User: The target is a DUF3558 domain-containing protein from Amycolatopsis: MAAADVLKSMDACTVLNQLLAGQGFDQGERKTTRNECVATKLDYGGLGIALDPVQNLAELQAQLPGTTGLQISGRKALMGQPSGPGSCEVGLEVDEHARAVVIASISRSDLRDQVCTAAQELATKLEPVLPRG
The starting design is a 75-residue minibinder: MSKEEKKEDKEKFKENIEKFFEKLEKFEKGEISIEDLKEQLKIIRTYPVGKGSFELEMLEKQVEALEKKYKKEKQ

Structure prediction before any mutation:
């Protein structure tokens, strides 16, 4: 089974809720047209994932030209802050035509400097669940 | 939209997201109300580049959660 097909079979909210279990987040909510999920925690912010079976990391970098490369548990990834200092995205390579994206948004001012660390931490938890193309 | 209009739209969207986080800090200090945060979200929604964006959806949910807490504490 191709990695993109595996992503299509996954439910972003089921995955996100499992990764955030016991951390005080509200139940994740799905966006209707994409396999995406967002969960929020009072007095902190929110975390989300998108499981994209059609776009890759090169397309993400083209959309967000300020991203930098990194590795998450040996998987190729990109990281950037596309909409300012309070949010951070980490894109994980899944396949030539597939990716997963993590977003963190921290609303609490004393924690806001940790937003990219939060995105990387969630990406690290997500990585072993993703198919290895 | 022209290339210049798309660039300006994106810059204003980013600028207004930054303003939202500045207002969150003031809200935490008790200097402004939840209604002020909701007004900032209304401004952010006006920028076409932000429609359906992951970031705007995240902020919407955060304000919704804060509003529920604020109403409970006031009662």
């Amino acid at each position: 089974m191709a990695a993109a097909d595996v992503l299509k079979s996954m439910d972003a909210c089921t995955v996100l809720n499992q990764l955030l279990a016991g951390q005080g987040f509200d139940q994740g909510e799905r966006k209707t047209t994409r396999n995406e999920c967002v969960a929020t925690k009072l007095d902190y912010g929110g975390l989300g994932i998108a499981l994209d079976p059609v776009q890759n990391l090169a397309e993400l970098q083209a959309q967000l030209p300020g991203t930098t490369g990194l590795q998450i548990s040996g998987r190729k990834a990109l990281m950037g802050q596309p909409s300012g200092p309070g949010s951070c995205e980490v894109g994980l390579e899944v396949d030539e035509h597939a990716r997963a994206v993590v977003i963190a948004s921290i609303s609490r001012s004393d924690l806001r400097d940790q937003v990219c660390t939060a995105a990387q931490e969630l990406a690290t938890k997500l990585e072993p669940v993703l198919p290895r193309g | 939209m022209s290339k210049e209009e798309k660039k300006e739209d994106k810059e204003k969207f980013k600028e207004n997201i930054e303003k939202f986080f500045e207002k969150l800090e003031k809200f935490e200090k008790g200097e402004i109300s939840i209604e002020d945060l909701k007004e900032q979200l209304k401004i952010i929604r006006t920028y076409p580049v932000g429609k359906g964006s992951f970031e705007l959806e995240m902020l919407e949910k955060q304000v919704e959660a804060l509003e529920k807490k604020y109403k409970k504490e006031k009662q």
Where do they meet?

Reply: The binder's helix 3 lies across target strands bearing V38, G46, I103 and S105, while helix 1 sits beside the target's S83, G86, S107 and S109. All structures and binding outcomes here are computed predictions, not experimental measurements.

User: The binder's F21 rests against the target's G86 and R112. Is F21V predicted to be tolerated without loss of affinity?

Reply: No, predicted affinity falls. The candidate has no reliable placement on the target; valine may be too short to replace the ring.

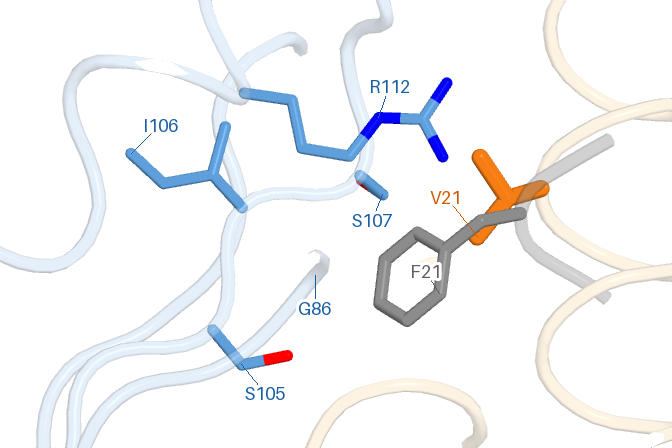
F21V near the target's G86 and R112, with the old side chain gray, the new one orange and target residues blue. Each close-up shows one of several predicted models, with close polar atoms joined by dashes; the description keeps to bonds found in a majority of the models.

User: E25 touches the target's S109, while Q62 touches its G45 and hydrogen-bonds to its S105. Following E25R and Q62E, how does modelled binding compare with the baseline, the best design so far?

Reply: It is predicted to be worse, with an uncertain binding position. Both substitutions alter charge, and either could be responsible.

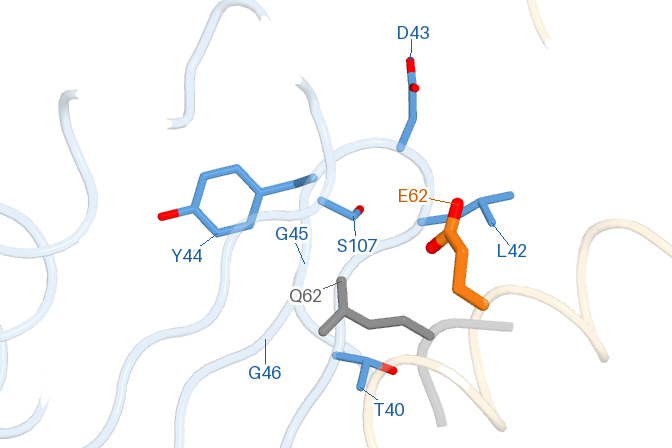
Q62E near the target's T40, G45 and S107.

User: M58 lies against the target's V38, G46, L47 and S105. What does M58L, together with F21H, do to the modelled complex's strength?

Reply: Nothing notable, so the baseline stays. Leucine trades the target's L47 for I103. Histidine leaves the target's R112 but hydrogen-bonds to its S105 and G86 backbone. Opposing effects could be cancelling.

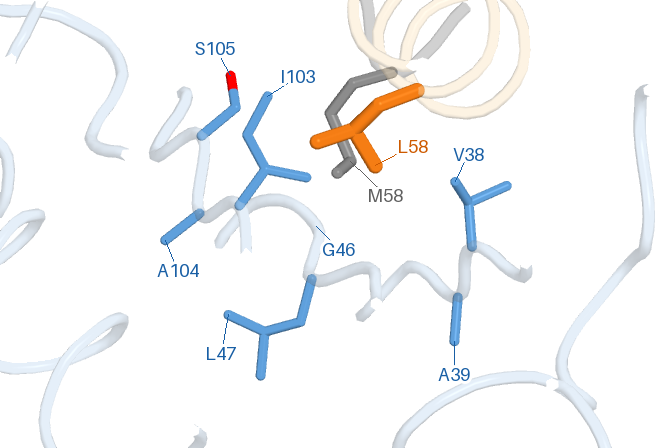
M58L near the target's V38, G46 and I103.

User: Is M58N, at that same spot, a stronger or weaker predicted binder?

Reply: Weaker, and no convincing arrangement emerges. A short polar amide probably suits the surface around the target's V38 poorly.

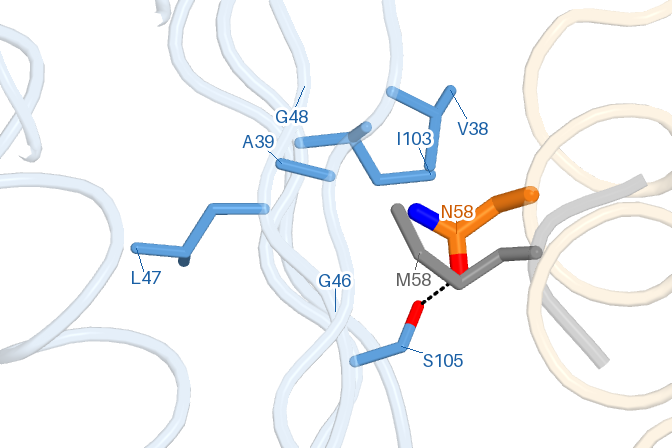
M58N near the target's V38, G46 and L47.

User: E28 hydrogen-bonds to the target's S109, which E25 also touches. Are E25H and E28Y tolerated?

Reply: No, predicted affinity drops, and the binder's position is unresolved. Disturbing the contacts with S109 might explain it, but the substitutions cannot be separated.

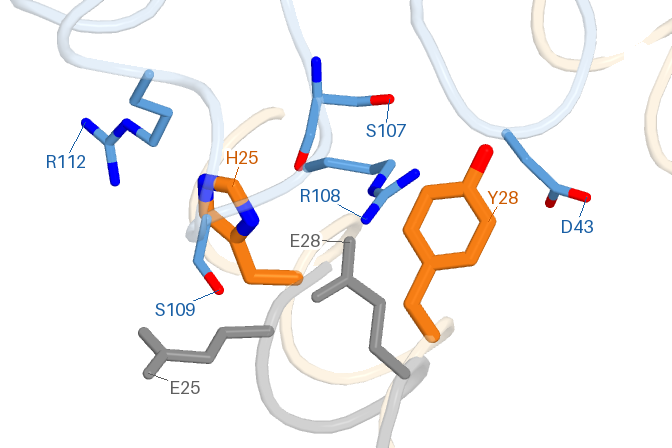
E28Y and E25H near the target's S107, R108 and S109.

User: Following Q62M, which replaces the glutamine contacting the target's G45 and S105, how does the binder compare?

Reply: It is predicted to bind far better and becomes the baseline. Methionine gives up the hydrogen bond but nestles against the target's T40, G45 and S107, suggesting that a flexible nonpolar chain fits this patch better. Elsewhere, the binder's F54 gains the target's E36 and V101, and E55 bonds to its S87, while E28 loses its bonds to S109.

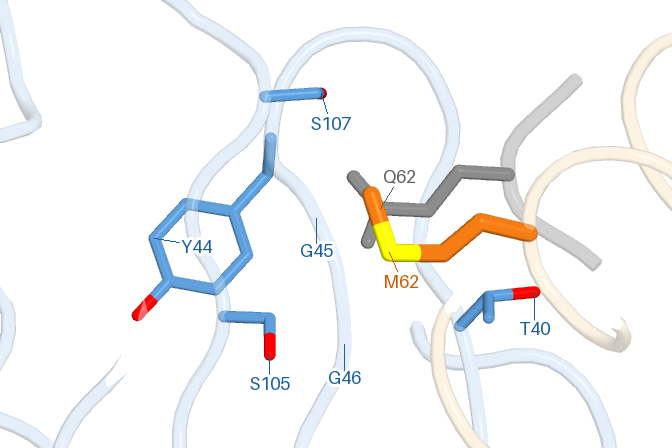
Q62M near the target's T40, G45 and S107.

User: F21 now also makes a backbone hydrogen bond with the target's R112, and E28 sits near its like-charged D110. What do F21Y and E28Y do to the complex?

Reply: They weaken it in the prediction. Y21 still touches the target's G86 and R112, loses that backbone bond, and bonds to its S105 and G86 backbone. Y28 bonds to the target's S107. These contacts do not readily explain the decline.

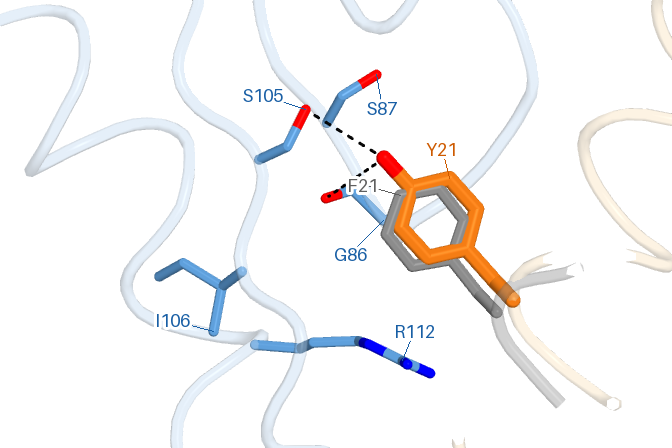
F21Y near the target's G86, S105 and R112.

User: K69 leans on the target's L42. Is K69Y a stronger or weaker predicted binder?

Reply: Neither, it is about on par, and is not kept. Tyrosine also touches L42, so either long side chain seems to serve.

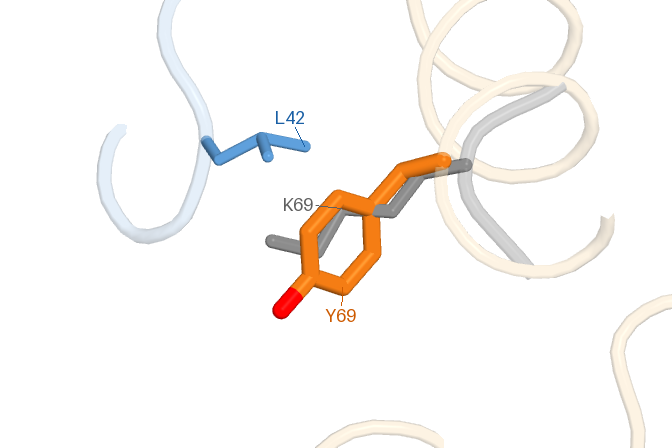
K69Y beside the target's L42.

User: K14 touches the target's S83, and E57 sits near its like-charged E36. Are K14P and E57Q tolerated?

Reply: No, predicted affinity falls sharply. P14 still touches S83, and Q57 meets the target's K31 and T32 and bonds to E36, but the binder's E55 loses its bond to the target's S87. Proline may distort helix 1, though its effect is not isolated.

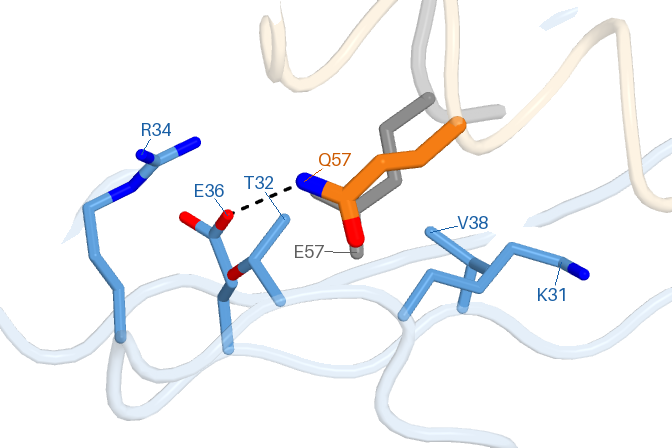
E57Q near the target's K31, T32 and E36.

User: K10 hydrogen-bonds to the target's Q63 backbone, and L24 touches its S107. Following K10R and L24K, how does binding compare?

Reply: It is predicted to be far worse, with no dependable docking position. Putting a charge in leucine's place is a plausible cost, but arginine may contribute.

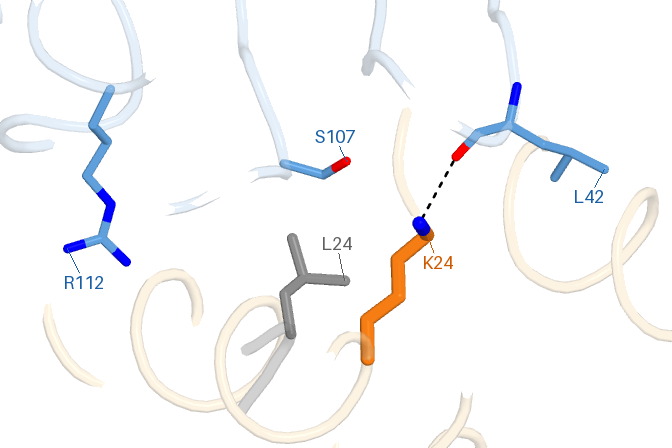
L24K near the target's L42, S107 and R112.

User: M62 covers the target's T40, G45 and S107, while E64 forms a salt bridge with its K31 and lies near its E29. What do M62S and E64D do to the complex?

Reply: They greatly weaken it in the prediction, leaving its arrangement uncertain. Both side chains shorten, possibly emptying methionine's patch and straining the salt bridge.

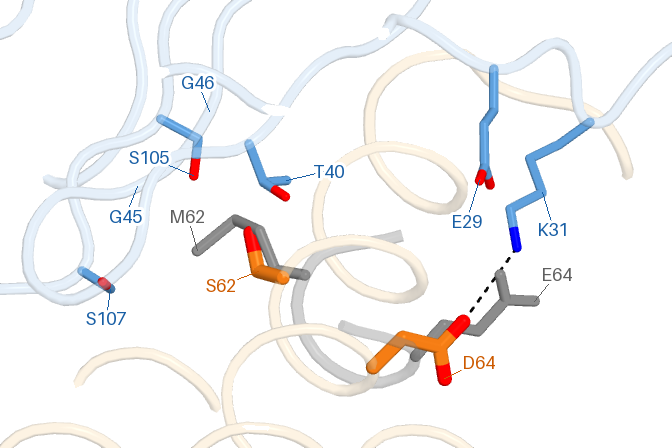
M62S and E64D near the target's K31, T40 and G45.

User: F54 spreads over the target's E36, V38, G48, I49, A50, V101 and I103. Is F54V a stronger or weaker predicted binder?

Reply: Far weaker. Of those residues, valine reaches only E36 and I103. It is probably too short for this largely hydrophobic surface, and its branching near the backbone is unfavorable in a helix.

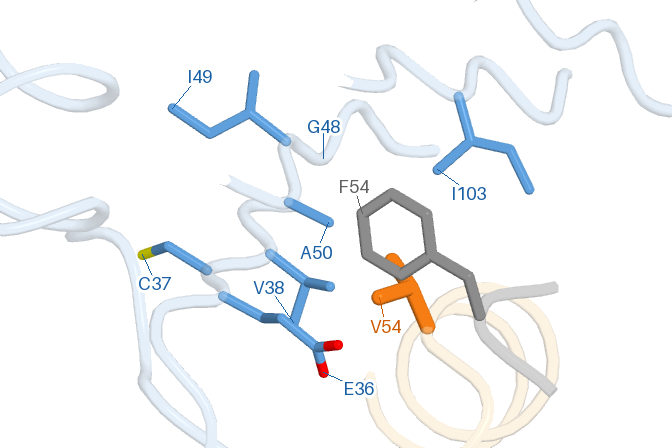
F54V near the target's E36, V38 and I103.

User: Is F21H tolerated on its own, replacing the ring against the target's G86 and R112?

Reply: No, predicted affinity drops steeply. Histidine again bonds to the target's S105 and G86 backbone but loses R112. Those polar contacts apparently cannot replace phenylalanine here. The earlier neutral pairing included M58L and still had Q62, so context may matter.

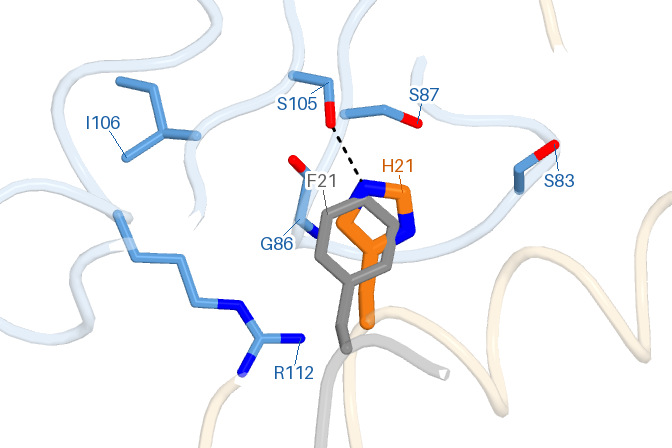
F21H near the target's G86, S105 and R112.

User: I17 touches the target's S83, and M62 its T40, G45 and S107. Following I17V and M62I, how does the binder compare?

Reply: It is predicted to bind worse. V17 retains S83, but I62 touches only G45. That hints that methionine's reach matters, although valine may share the blame.

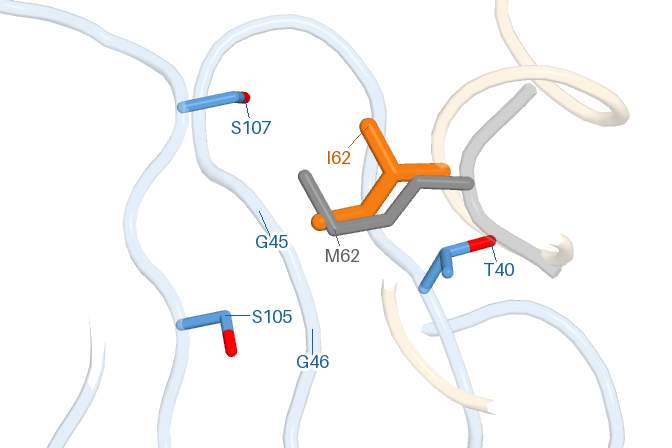
M62I near the target's T40, G45 and S107.

User: E55 hydrogen-bonds to the target's S83 and S87 and touches its P82 and I103. What does E55K do to the complex?

Reply: It greatly weakens the modelled complex. Lysine keeps a bond to S83 and forms a salt bridge with the target's E89, but loses P82, S87 and I103. Glutamate's fit between the serines seems worth more than pairing with the nearby charge.

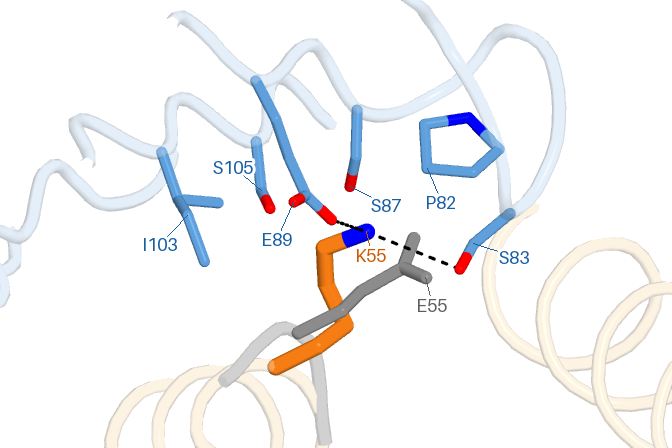
E55K near the target's S83, S87 and E89.

User: E57 sits near the target's E36, and M58 touches its V38, G46 and L47. Is the candidate with E57S and M58L a stronger or weaker predicted binder?

Reply: Stronger, and it becomes the baseline. S57 touches the target's K31, while L58 keeps methionine's contacts and adds its I103 and S105. The binder's E28 also regains its bonds to the target's S109. Less charge repulsion and snugger packing could both help; neither substitution can take sole credit.

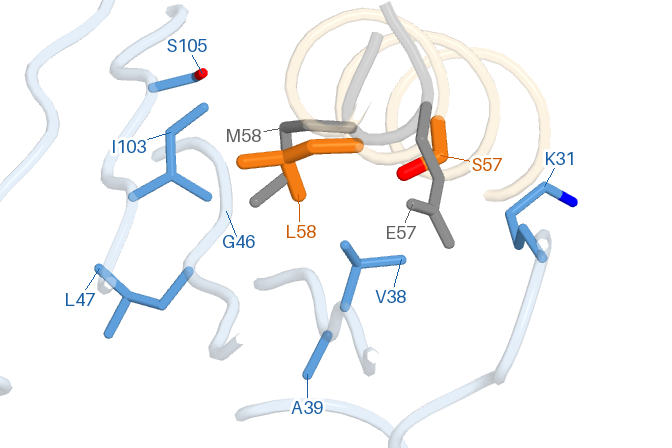
M58L and E57S near the target's K31, V38 and I103.

User: F54 still spans the target's surface from E36 and V38 to V101 and I103. Is F54L tolerated?

Reply: Yes, predicted affinity is about unchanged, and the baseline stays. Leucine touches only the target's E36, I49 and I103. Its greater reach and helix preference may explain why it fares better than valine.

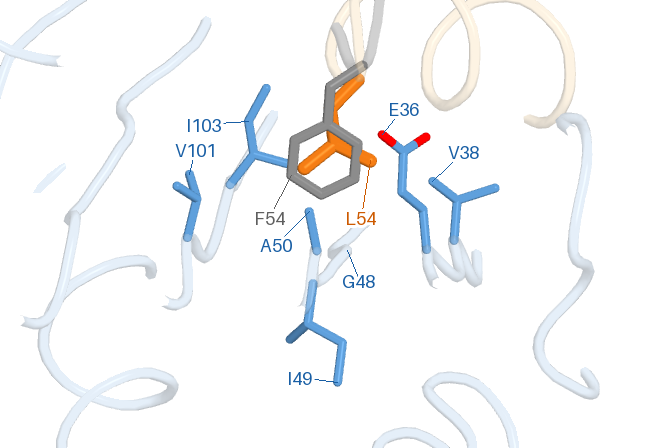
F54L near the target's E36, I49 and I103.

User: The binder's Y47, in a loop, has no consistent target contact. Following Y47L together with F54L, how does binding compare?

Reply: It is predicted to be worse. L54 makes the same contacts as before, and the binder's L47 has no lasting ones. Since F54L alone is neutral, Y47L is implicated, perhaps through the binder's own fold.

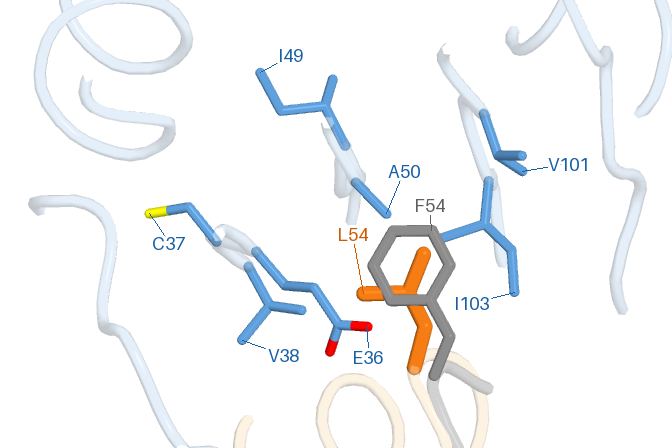
F54L near the target's E36, V38 and I103.

User: E18 only grazes the target's S83 and G84. What does E18Q do to the modelled complex's strength?

Reply: Nothing notable, so it is not kept. Glutamine bonds to the S83 backbone, but may simply be replacing water at the interface's edge.

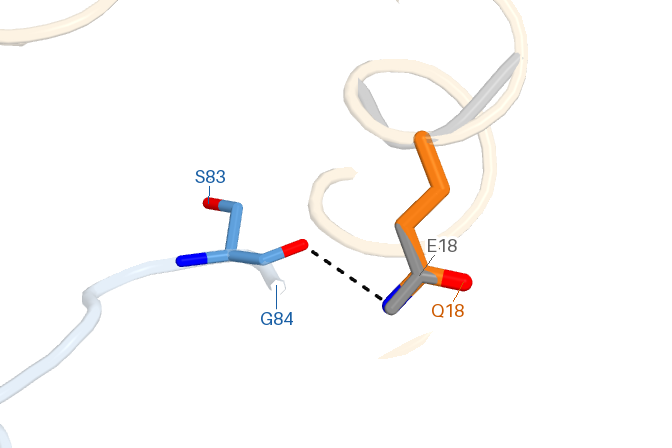
E18Q beside the target's S83 and G84.

User: Which design comes out best?

Reply: The one carrying E57S, M58L and Q62M, which has a confidently modelled interface and is predicted to bind far better than the start: MSKEEKKEDKEKFKENIEKFFEKLEKFEKGEISIEDLKEQLKIIRTYPVGKGSFELSLLEKMVEALEKKYKKEKQ

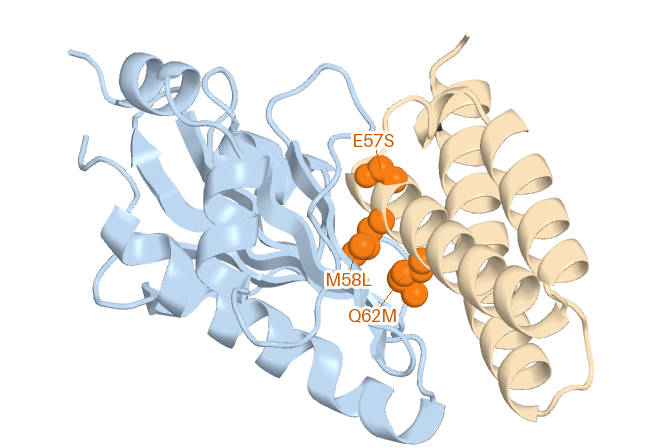
The final complex, with the target pale blue, the binder pale orange and side chains that differ from the start as orange spheres.

User: What does this target want from a binder?

Reply: The predictions favor nonpolar side chains along helix 3: phenylalanine or leucine at 54 against the target's I49 and I103, leucine or methionine at 58 over its V38 and G46, and methionine at 62 spanning its T40, G45 and S107. They also favor glutamate at 55 for the target's S83 and S87, serine at 57 when paired with L58, and phenylalanine at 21 against the target's G86 and R112.

Binder positions 18 and 69 accept the substitutions tried, whereas Y47 seems worth keeping despite its lack of steady target contact. The predictions disfavor valine at 21 or 54, histidine alone at 21, asparagine at 58 and lysine at 55. Paired substitutions also suggest avoiding proline in helix 1, a charge at 24 and shorter side chains at 62. An added hydrogen bond or salt bridge does not reliably make up for lost packing.